The chemical problem at this site was how to cover a patch of exposed, largely nonpolar side chains while satisfying the polar backbone around its edges. The target, a MoaD/ThiS family protein from a Verrucomicrobiae bacterium, presented leucine, valine and methionine on its strands, with a loop on one side and the C-terminal tail alongside.

The target sequence was: MPQVTFSYTGQLANAAGTPEETLDLAEGALLRAALDDLASRYDGRWREMIFDDGGNVRSTVLIVLDGEQATGDKNAISLDGVRTVMLMTPIAGG

The starting nanobody was: QVQLQESGGGLVQAGGSLRLSCAASGSTSSPDYMGWYRQAPGKQREFVAISIKGLLFYAGSVKGRFTISRDNAKNTVYLQMNSLEPEDTAVYYCNVFVGYDDYWGQGTQVTVSA

This is the structural model for those sequences.
Amino acid sequence: MPQVTFSYTGQLANAAGTPEETLDLAEGALLRAALDDLASRYDGRWREMIFDDGGNVRSTVLIVLDGEQATGDKNAISLDGVRTVMLMTPIAGG
Amino acid sequence: QVQLQESGGGLVQAGGSLRLSCAASGSTSSPDYMGWYRQAPGKQREFVAISIKGLLFYAGSVKGRFTISRDNAKNTVYLQMNSLEPEDTAVYYCNVFVGYDDYWGQGTQVTVSA
Repeated sequence: MPQVTFSYTGQLANAAGTPEETLDLAEGALLRAALDDLASRYDGRWREMIFDDGGNVRSTVLIVLDGEQATGDKNAISLDGVRTVMLMTPIAGG
Repeated sequence: QVQLQESGGGLVQAGGSLRLSCAASGSTSSPDYMGWYRQAPGKQREFVAISIKGLLFYAGSVKGRFTISRDNAKNTVYLQMNSLEPEDTAVYYCNVFVGYDDYWGQGTQVTVSA
């Protein structure tokens, strides 16, 4: 099973209780599926930082795959061949 | 308490340039990251550019046109915005993470006329 390391910065690390963790993912797994899995492991704060009220990944979330920023439709991002994912999202200021 | 001072916004014609700056004061430690977000009317706030862990990242829509830079001695982040387009019209917010908290500037309006 491919292993993907998710690293968190800022308040995401606080919400997860760890700066990083490793998931075993099926080949061809989508980032969205991994995010749903991670959201199920934490209380609602981690989920609220990643997903908006409509269940979409927030436009403020920065996604970096193996040191390269992912762009485009966040629901279509593949993790095939990816070893690391860095996630960052600031808390909205009001 | 950390305070952010933003400047550099305004009205500019398409093709023009603006330079935003944001100085962070009141912290005893260097920020983990400093960056820029923007919010157009009726839209959600979105990522523009960030300096984090010695690396620079840009939203795809601004890559090649905007340049973020950072002066760590002054805890100041800059956003050089070139080749501005009407779609860049938004309130631009400075974002700084220091002392385990995010801080946000009050926002500065950038308006790009056709």

Structures were modelled, and every gain, loss or tie in binding was decided by computation rather than measurement. Numbering runs sequentially along each chain, not by an antibody scheme. Each mutant of the nanobody was compared with the template, the best design up to that point.

In the starting model, the nanobody's Tyr33, Ile50 and Phe57 covered the strand surface around the target's Leu62, Val64, Met86 and Met88. Its Tyr37, Asn95, Asp102 and Trp104 gathered around the target's tail at Pro90 and Ile91, while Phe97 lay against the target's Gly10 and Gln11.

The Phe57Ile + Tyr100Asp mutant was predicted to bind more strongly than the starting design. In CDR2, Phe57 had spanned the target's Leu62, Val64 and Met86; isoleucine touched only Val64, but the nanobody's Ile52 now reached Met86. In CDR3, Asp100 kept the backbone hydrogen bond to the target's Gln11, which needed no aromatic ring. Neither change could be credited alone, and both entered the template.

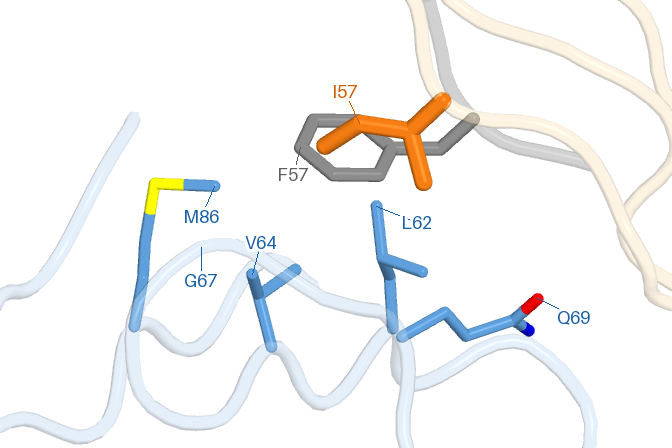
Phe57Ile near the target's Leu62, Val64 and Met86, with the old side chain gray, the new one orange and target residues blue. Throughout, dashed lines are the polar contacts of just the one model drawn; the text follows the consensus of the predictions, so the two can differ.

With Tyr33Phe + Asp102Glu, predicted affinity fell sharply, and the mutant could not be placed reliably on the target. Tyr33 in CDR1 had rested on the target's Met88, while Asp102 in CDR3 had lain against Pro90 and hydrogen-bonded to the Ile91 backbone. Both changes looked conservative, but a missing hydroxyl or a carboxylate pushed one methylene outward can upset a close fit.

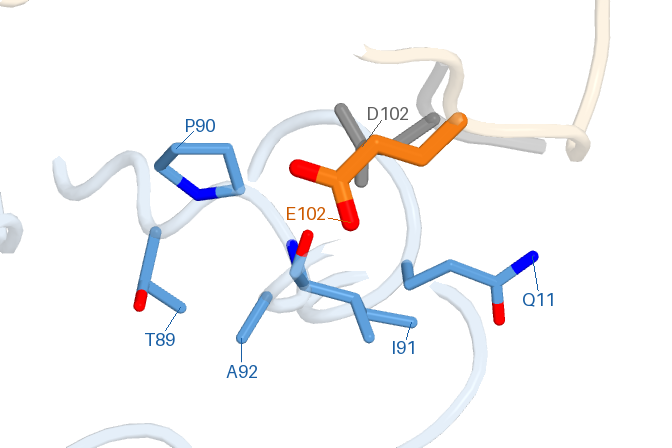
Asp102Glu beside the target's Pro90 and Ile91, with the mutant laid onto the earlier design's pose.

Next came Ile52Ala + Asn95Glu, for which computed binding was much worse, with no dependable docking arrangement. Ile52 had covered the target's Thr9 and Met86, and Asn95, at the base of CDR3, had touched Pro90. Alanine may have left a gap, or glutamate may have forced a charge against the nonpolar proline ring.

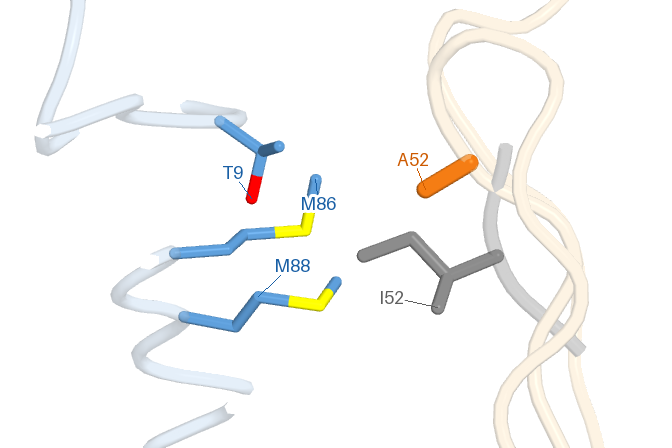
Ile52Ala with the target's Thr9, Met86 and Met88.

Phe97Tyr + Asp102His gave weaker predicted binding than the template, and its position on the target was uncertain. Phe97 had fitted against the target's Gly10 and Gln11, where an added hydroxyl would need room and a partner. Histidine replaced the compact acid beside the target's Ile91 backbone with a bulkier ring. Either could have been responsible.

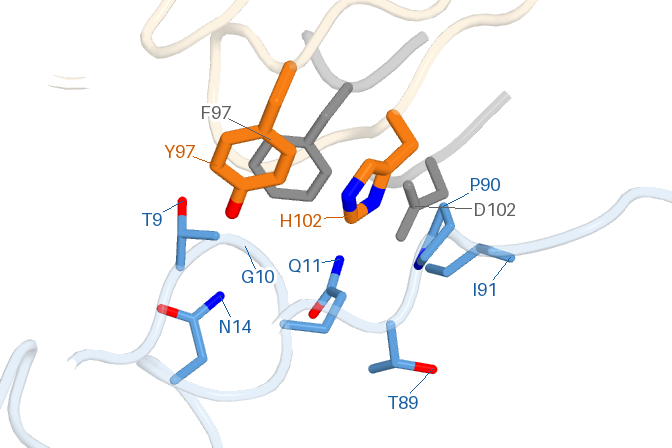
Phe97Tyr and Asp102His near the target's Gly10, Gln11, Pro90 and Ile91.

The predicted affinity of Asp32Glu + Ile50Thr increased. Asp32 in CDR1 had made no consistent contact, whereas the longer glutamate reached the backbone of the target's Gly10 and formed a hydrogen bond. In CDR2, threonine kept the branched shape of Ile50 and its contact with the target's Met88. The new bond offered a plausible explanation, although its effect was not isolated. This pair was carried forward.

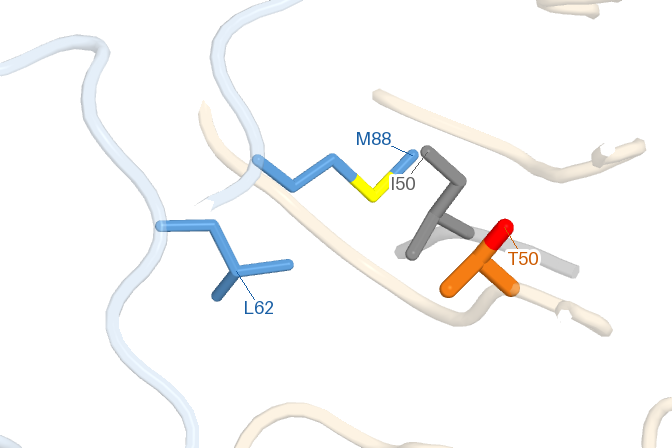
Ile50Thr beside the target's Leu62 and Met88.

For Tyr58Gly + Asp100Val, modelled binding worsened greatly, and no convincing complex emerged. In the template, Tyr58 only grazed the target's Gln69, but Asp100 bonded to Asn14 as well as to Gln11. Valine has no polar side chain to offer that edge, and glycine could have loosened the nanobody strand leaving CDR2.

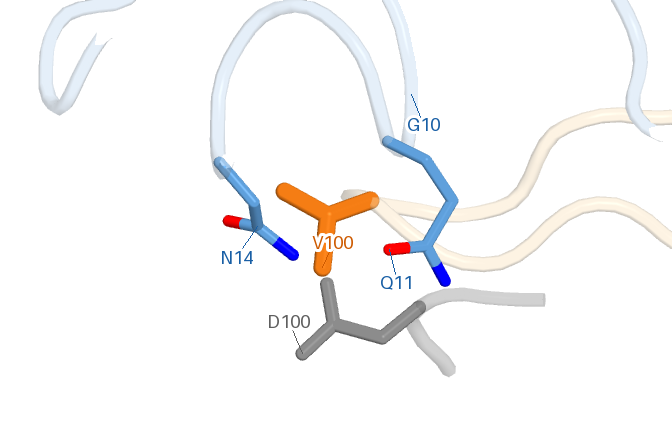
Asp100Val near the target's Gly10, Gln11 and Asn14.

Ile52Pro + Leu55Gln was expected to bind about as well as the template, which stayed unchanged. Proline traded the isoleucine's contact with the target's Thr9 for one with Met88 and kept Met86, suggesting that another compact nonpolar residue could serve here. Position 55 in CDR2 only skimmed Met86 as either residue. The neighbouring Lys53 lost its hydrogen bond to the target's Ser7, with no evident net cost.

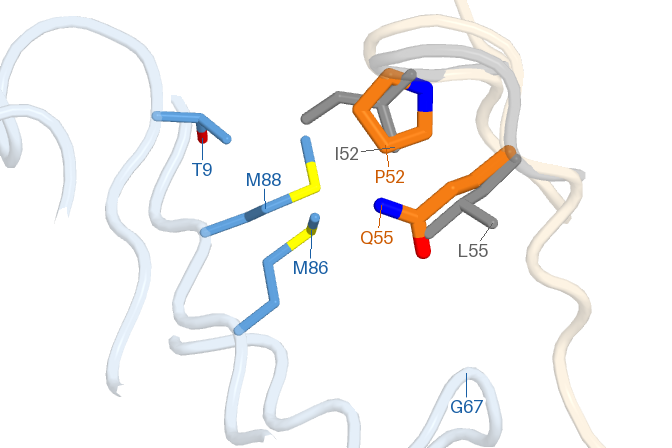
Ile52Pro and Leu55Gln near the target's Thr9, Met86 and Met88.

Computed affinity dropped steeply with Tyr33Ser + Phe97Ser, leaving no trustworthy binding mode. The changes removed the ring over the target's Met88 and the ring against its Gly10 and Gln11. Serine is too small to replace either surface, so lost packing was the likely cause.

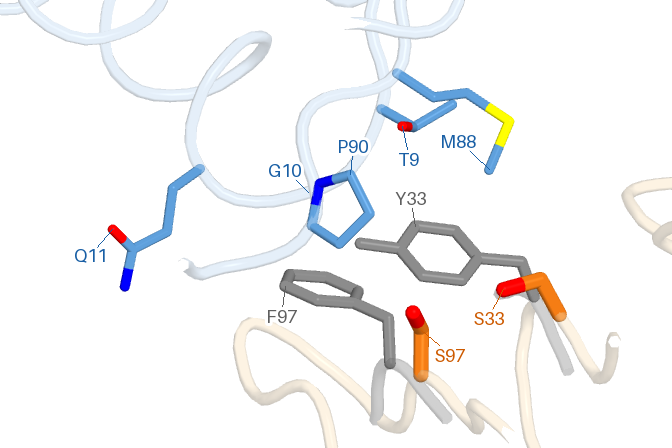
Tyr33Ser and Phe97Ser with the target's Gly10, Gln11 and Met88.

Thr50Met + Asp102Met followed, and predicted binding deteriorated markedly. Met50 still touched the target's Met88, and Met102 still lay against Pro90 and Ile91, but the aspartate's hydrogen bond to the Ile91 backbone was gone. The nanobody's Trp104 also lost its bond to that backbone and its contact with Gly93, and Asn95 came away from Pro90. Nonpolar contact apparently could not replace polar anchoring of the tail, though extra bulk at 50 may have contributed.

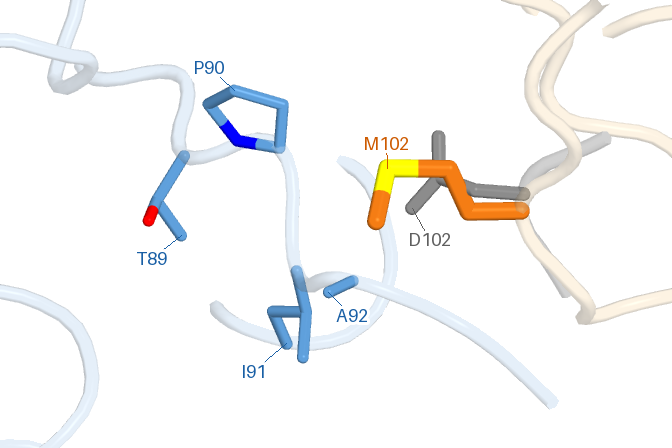
Asp102Met beside the target's Pro90, Ile91 and Ala92.

The Phe97Trp + Asp101Asn mutant bound far more weakly than the template in the prediction. Tryptophan still met the target's Gly10 and Gln11, while position 101 in CDR3 lost what had been a marginal touch on Gln11. More tellingly, the hydrogen bonds from the nanobody's Glu32, Lys53 and Asp100 to the target's Gly10, Tyr8 and Gln11, respectively, disappeared. The larger indole may have propped this edge open.

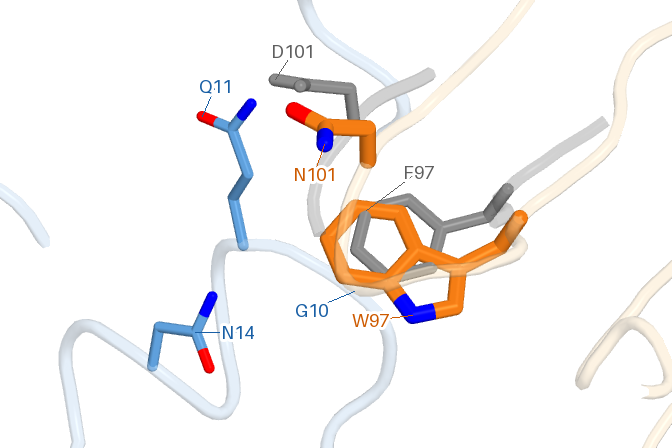
Phe97Trp and Asp101Asn near the target's Gly10, Gln11 and Asn14.

Expected affinity decreased greatly for Glu32Asp + Ile57Phe, and the model gave no secure placement. Shortening residue 32 presumably forfeited the bond to the target's Gly10, while phenylalanine put more bulk where isoleucine had met Val64. Both residues had been accommodated in the starting design, however, so the old contacts did not fully explain so large a loss.

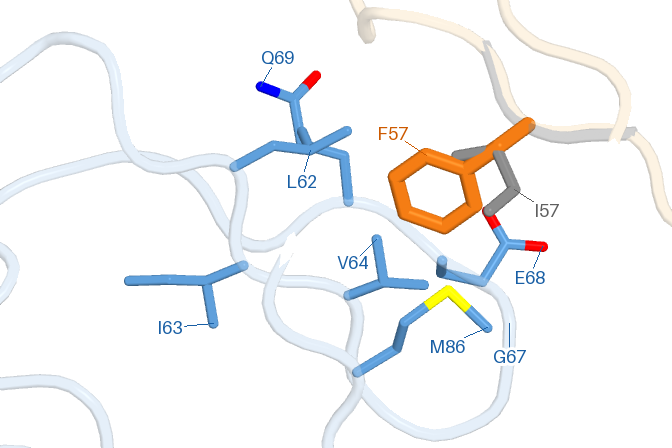
Ile57Phe near the target's Leu62, Val64 and Met86, with the mutant superposed on the earlier design's pose.

After Lys53Arg + Ile57Leu, predicted affinity was roughly maintained. Arginine in CDR2 preserved the lysine's hydrogen bonds to the target's Ser7 and Tyr8 backbone and added contact with Thr9. Leucine spread from the target's Val64 onto Leu62 and Gln69. Gains may have been offset by losses elsewhere, including the salt bridge between the nanobody's Lys63 and the target's Glu68. Neither change was adopted.

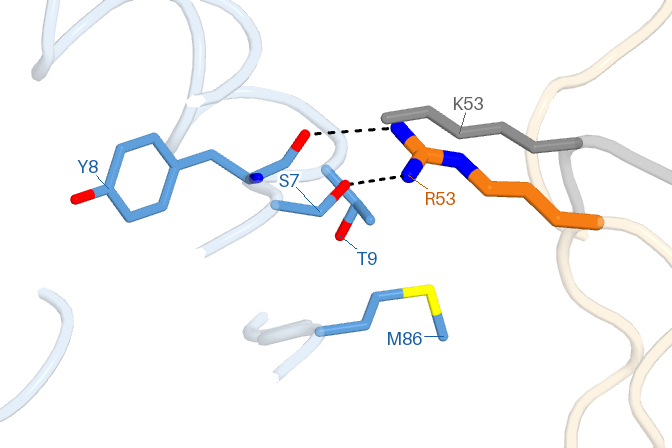
Lys53Arg with the target's Ser7, Tyr8 and Thr9.

Tyr33Ser + Ile57Phe had much weaker computed binding than the template and could not be docked with confidence. It stripped the ring from the target's Met88 and enlarged the side chain facing Val64. Each change had already appeared in another poorly ranked pair, which cast suspicion on both without separating them.

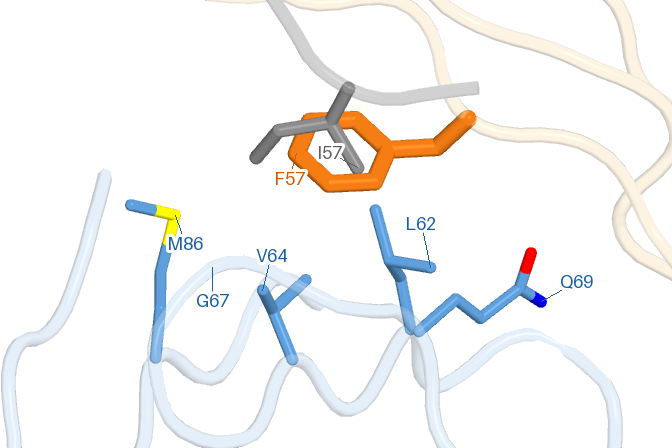
Ile57Phe beside the target's Leu62, Val64, Gln69 and Met86.

With Ile52Val + Ala59Asn, predicted affinity rose substantially. Valine kept the contact with the target's Met86 but released Thr9, which the nanobody's Glu32 now touched, and Ile57 gained contact with the target's Gly67. Position 59, at the end of CDR2, only brushed the target's Gln69 before and after. Trimming residue 52 may have let the loops settle closer, but these modest shifts did not clearly account for the size of the gain. The mutant became the template.

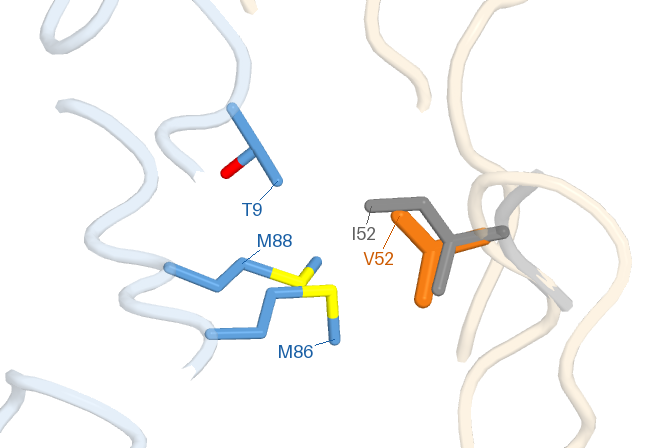
Ile52Val near the target's Thr9, Met86 and Met88.

Then came Glu32Asp + Asn59Ala, and modelled binding worsened. The shorter acid lost the contact with the target's Thr9 and the hydrogen bond to the Gly10 backbone, while residue 59 remained peripheral to Gln69. New contacts from the nanobody's Val52 to Thr9 and from Lys53 to the target's Pro19 backbone did not compensate. This supported the value of glutamate's reach, without excluding a role for Asn59.

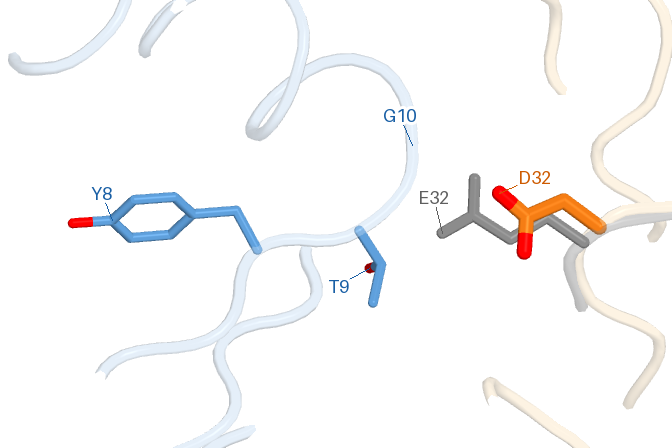
Glu32Asp beside the target's Tyr8, Thr9 and Gly10.

Glu32Tyr + Asp101Tyr was predicted to bind far less well than the template, with no well-defined complex. A rigid ring replaced the flexible acid that had reached the target's Thr9 and Gly10, and another replaced an aspartate barely in contact with Gln11. Crowding along this loop, or loss of the Gly10 bond, could have been to blame.

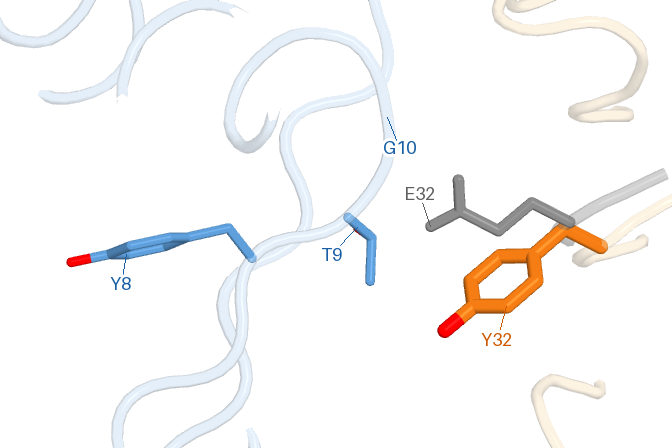
Glu32Tyr with the target's Tyr8, Thr9 and Gly10.

The computed affinity of Thr50Glu + Val52Ala fell heavily, and its orientation on the target was unresolved. Thr50 and Val52 had rested on the target's Met88 and Met86, respectively. Burying a carboxylate against methionine would be costly, and alanine would cover less of the patch. Since alanine at 52 had again been paired with a new glutamate, its own cost remained unknown.

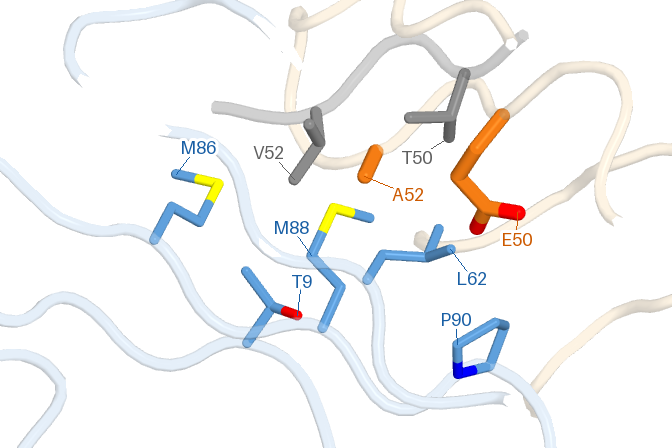
Thr50Glu and Val52Ala near the target's Leu62, Met86 and Met88.

For Glu32Ser + Phe97His, predicted binding was much poorer. Serine made no lasting contact where glutamate had engaged the target's Thr9 and Gly10. Histidine stayed against Gly10 but lost the phenylalanine's contact with Gln11. Both side chains seemed too small to hold this loop as before.

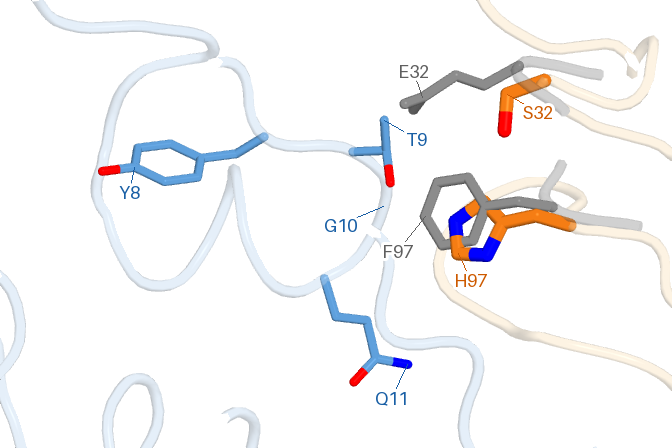
Glu32Ser and Phe97His beside the target's Thr9, Gly10 and Gln11.

Tyr33Arg + Tyr58Gln showed far weaker modelled binding than the template. Here Tyr33 had bridged the target's Thr9, Met88 and Pro90, and arginine retained only Met88. Residue 58 stayed at the fringe, near the target's Gln69. The nanobody's Asn95 also lost the target's Pro90, Ile57 lost Gly67, and Asp100 lost its bond to Asn14, suggesting that a flexible, charged chain was a poor substitute for the central ring.

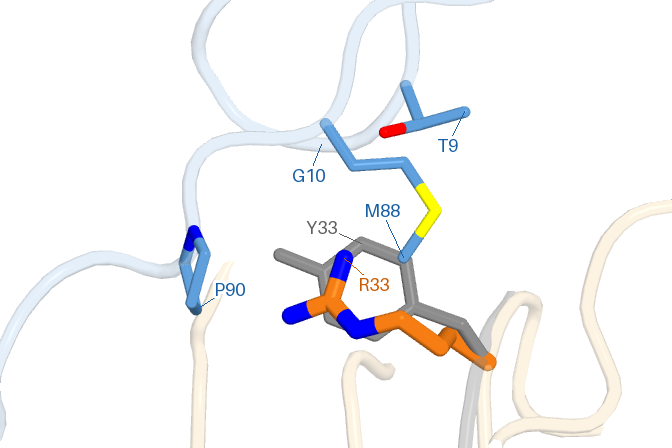
Tyr33Arg with the target's Thr9, Met88 and Pro90.

The best design overall carried Asp32Glu + Ile50Thr + Ile52Val + Phe57Ile + Ala59Asn + Tyr100Asp. It was predicted to bind far better than the starting nanobody, with a confidently modelled interface.

Its sequence was: QVQLQESGGGLVQAGGSLRLSCAASGSTSSPEYMGWYRQAPGKQREFVATSVKGLLIYNGSVKGRFTISRDNAKNTVYLQMNSLEPEDTAVYYCNVFVGDDDYWGQGTQVTVSA

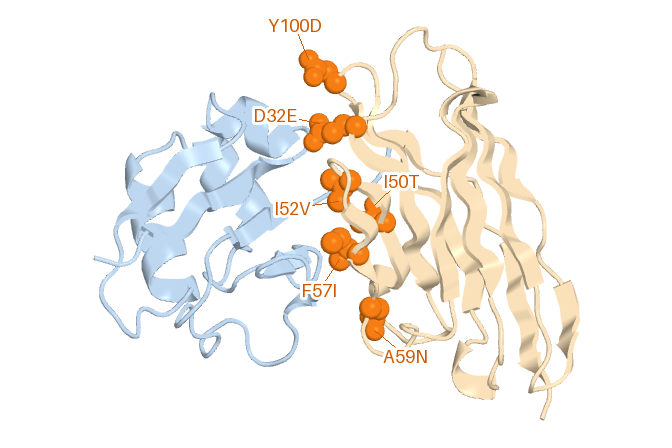
The whole final complex, with the target pale blue, the nanobody pale orange and side chains that differ from the start shown as orange spheres.

Since all changes came in pairs, the preferences at single positions remained inferences. Over the target's strands, the predictions favored compact, uncharged nanobody side chains: threonine at 50 on Met88, valine at 52 on Met86, and isoleucine, or perhaps leucine, at 57 on Val64. They favored tyrosine at 33, bridging the target's Thr9, Met88 and Pro90, and phenylalanine at 97 against Gly10 and Gln11. Every mutant that altered either ring fared worse.

Around the edges, the predictions favored polar groups of the right reach: glutamate at 32 for the target's Gly10 backbone, lysine or arginine at 53 for Ser7 and Tyr8, and aspartate at 100 for Gln11 and Asn14. The target's tail was held by the nanobody's Asp102 and Trp104 bonding to the Ile91 backbone, with Tyr37 and Asn95 against Pro90. Asn59 belonged to the favored design, though its role was unclear. The predictions argued against new charge over the methionines or Pro90, extra bulk along the Gly10 loop, and giving up hydrogen bonds to the target's backbone for nonpolar contact alone.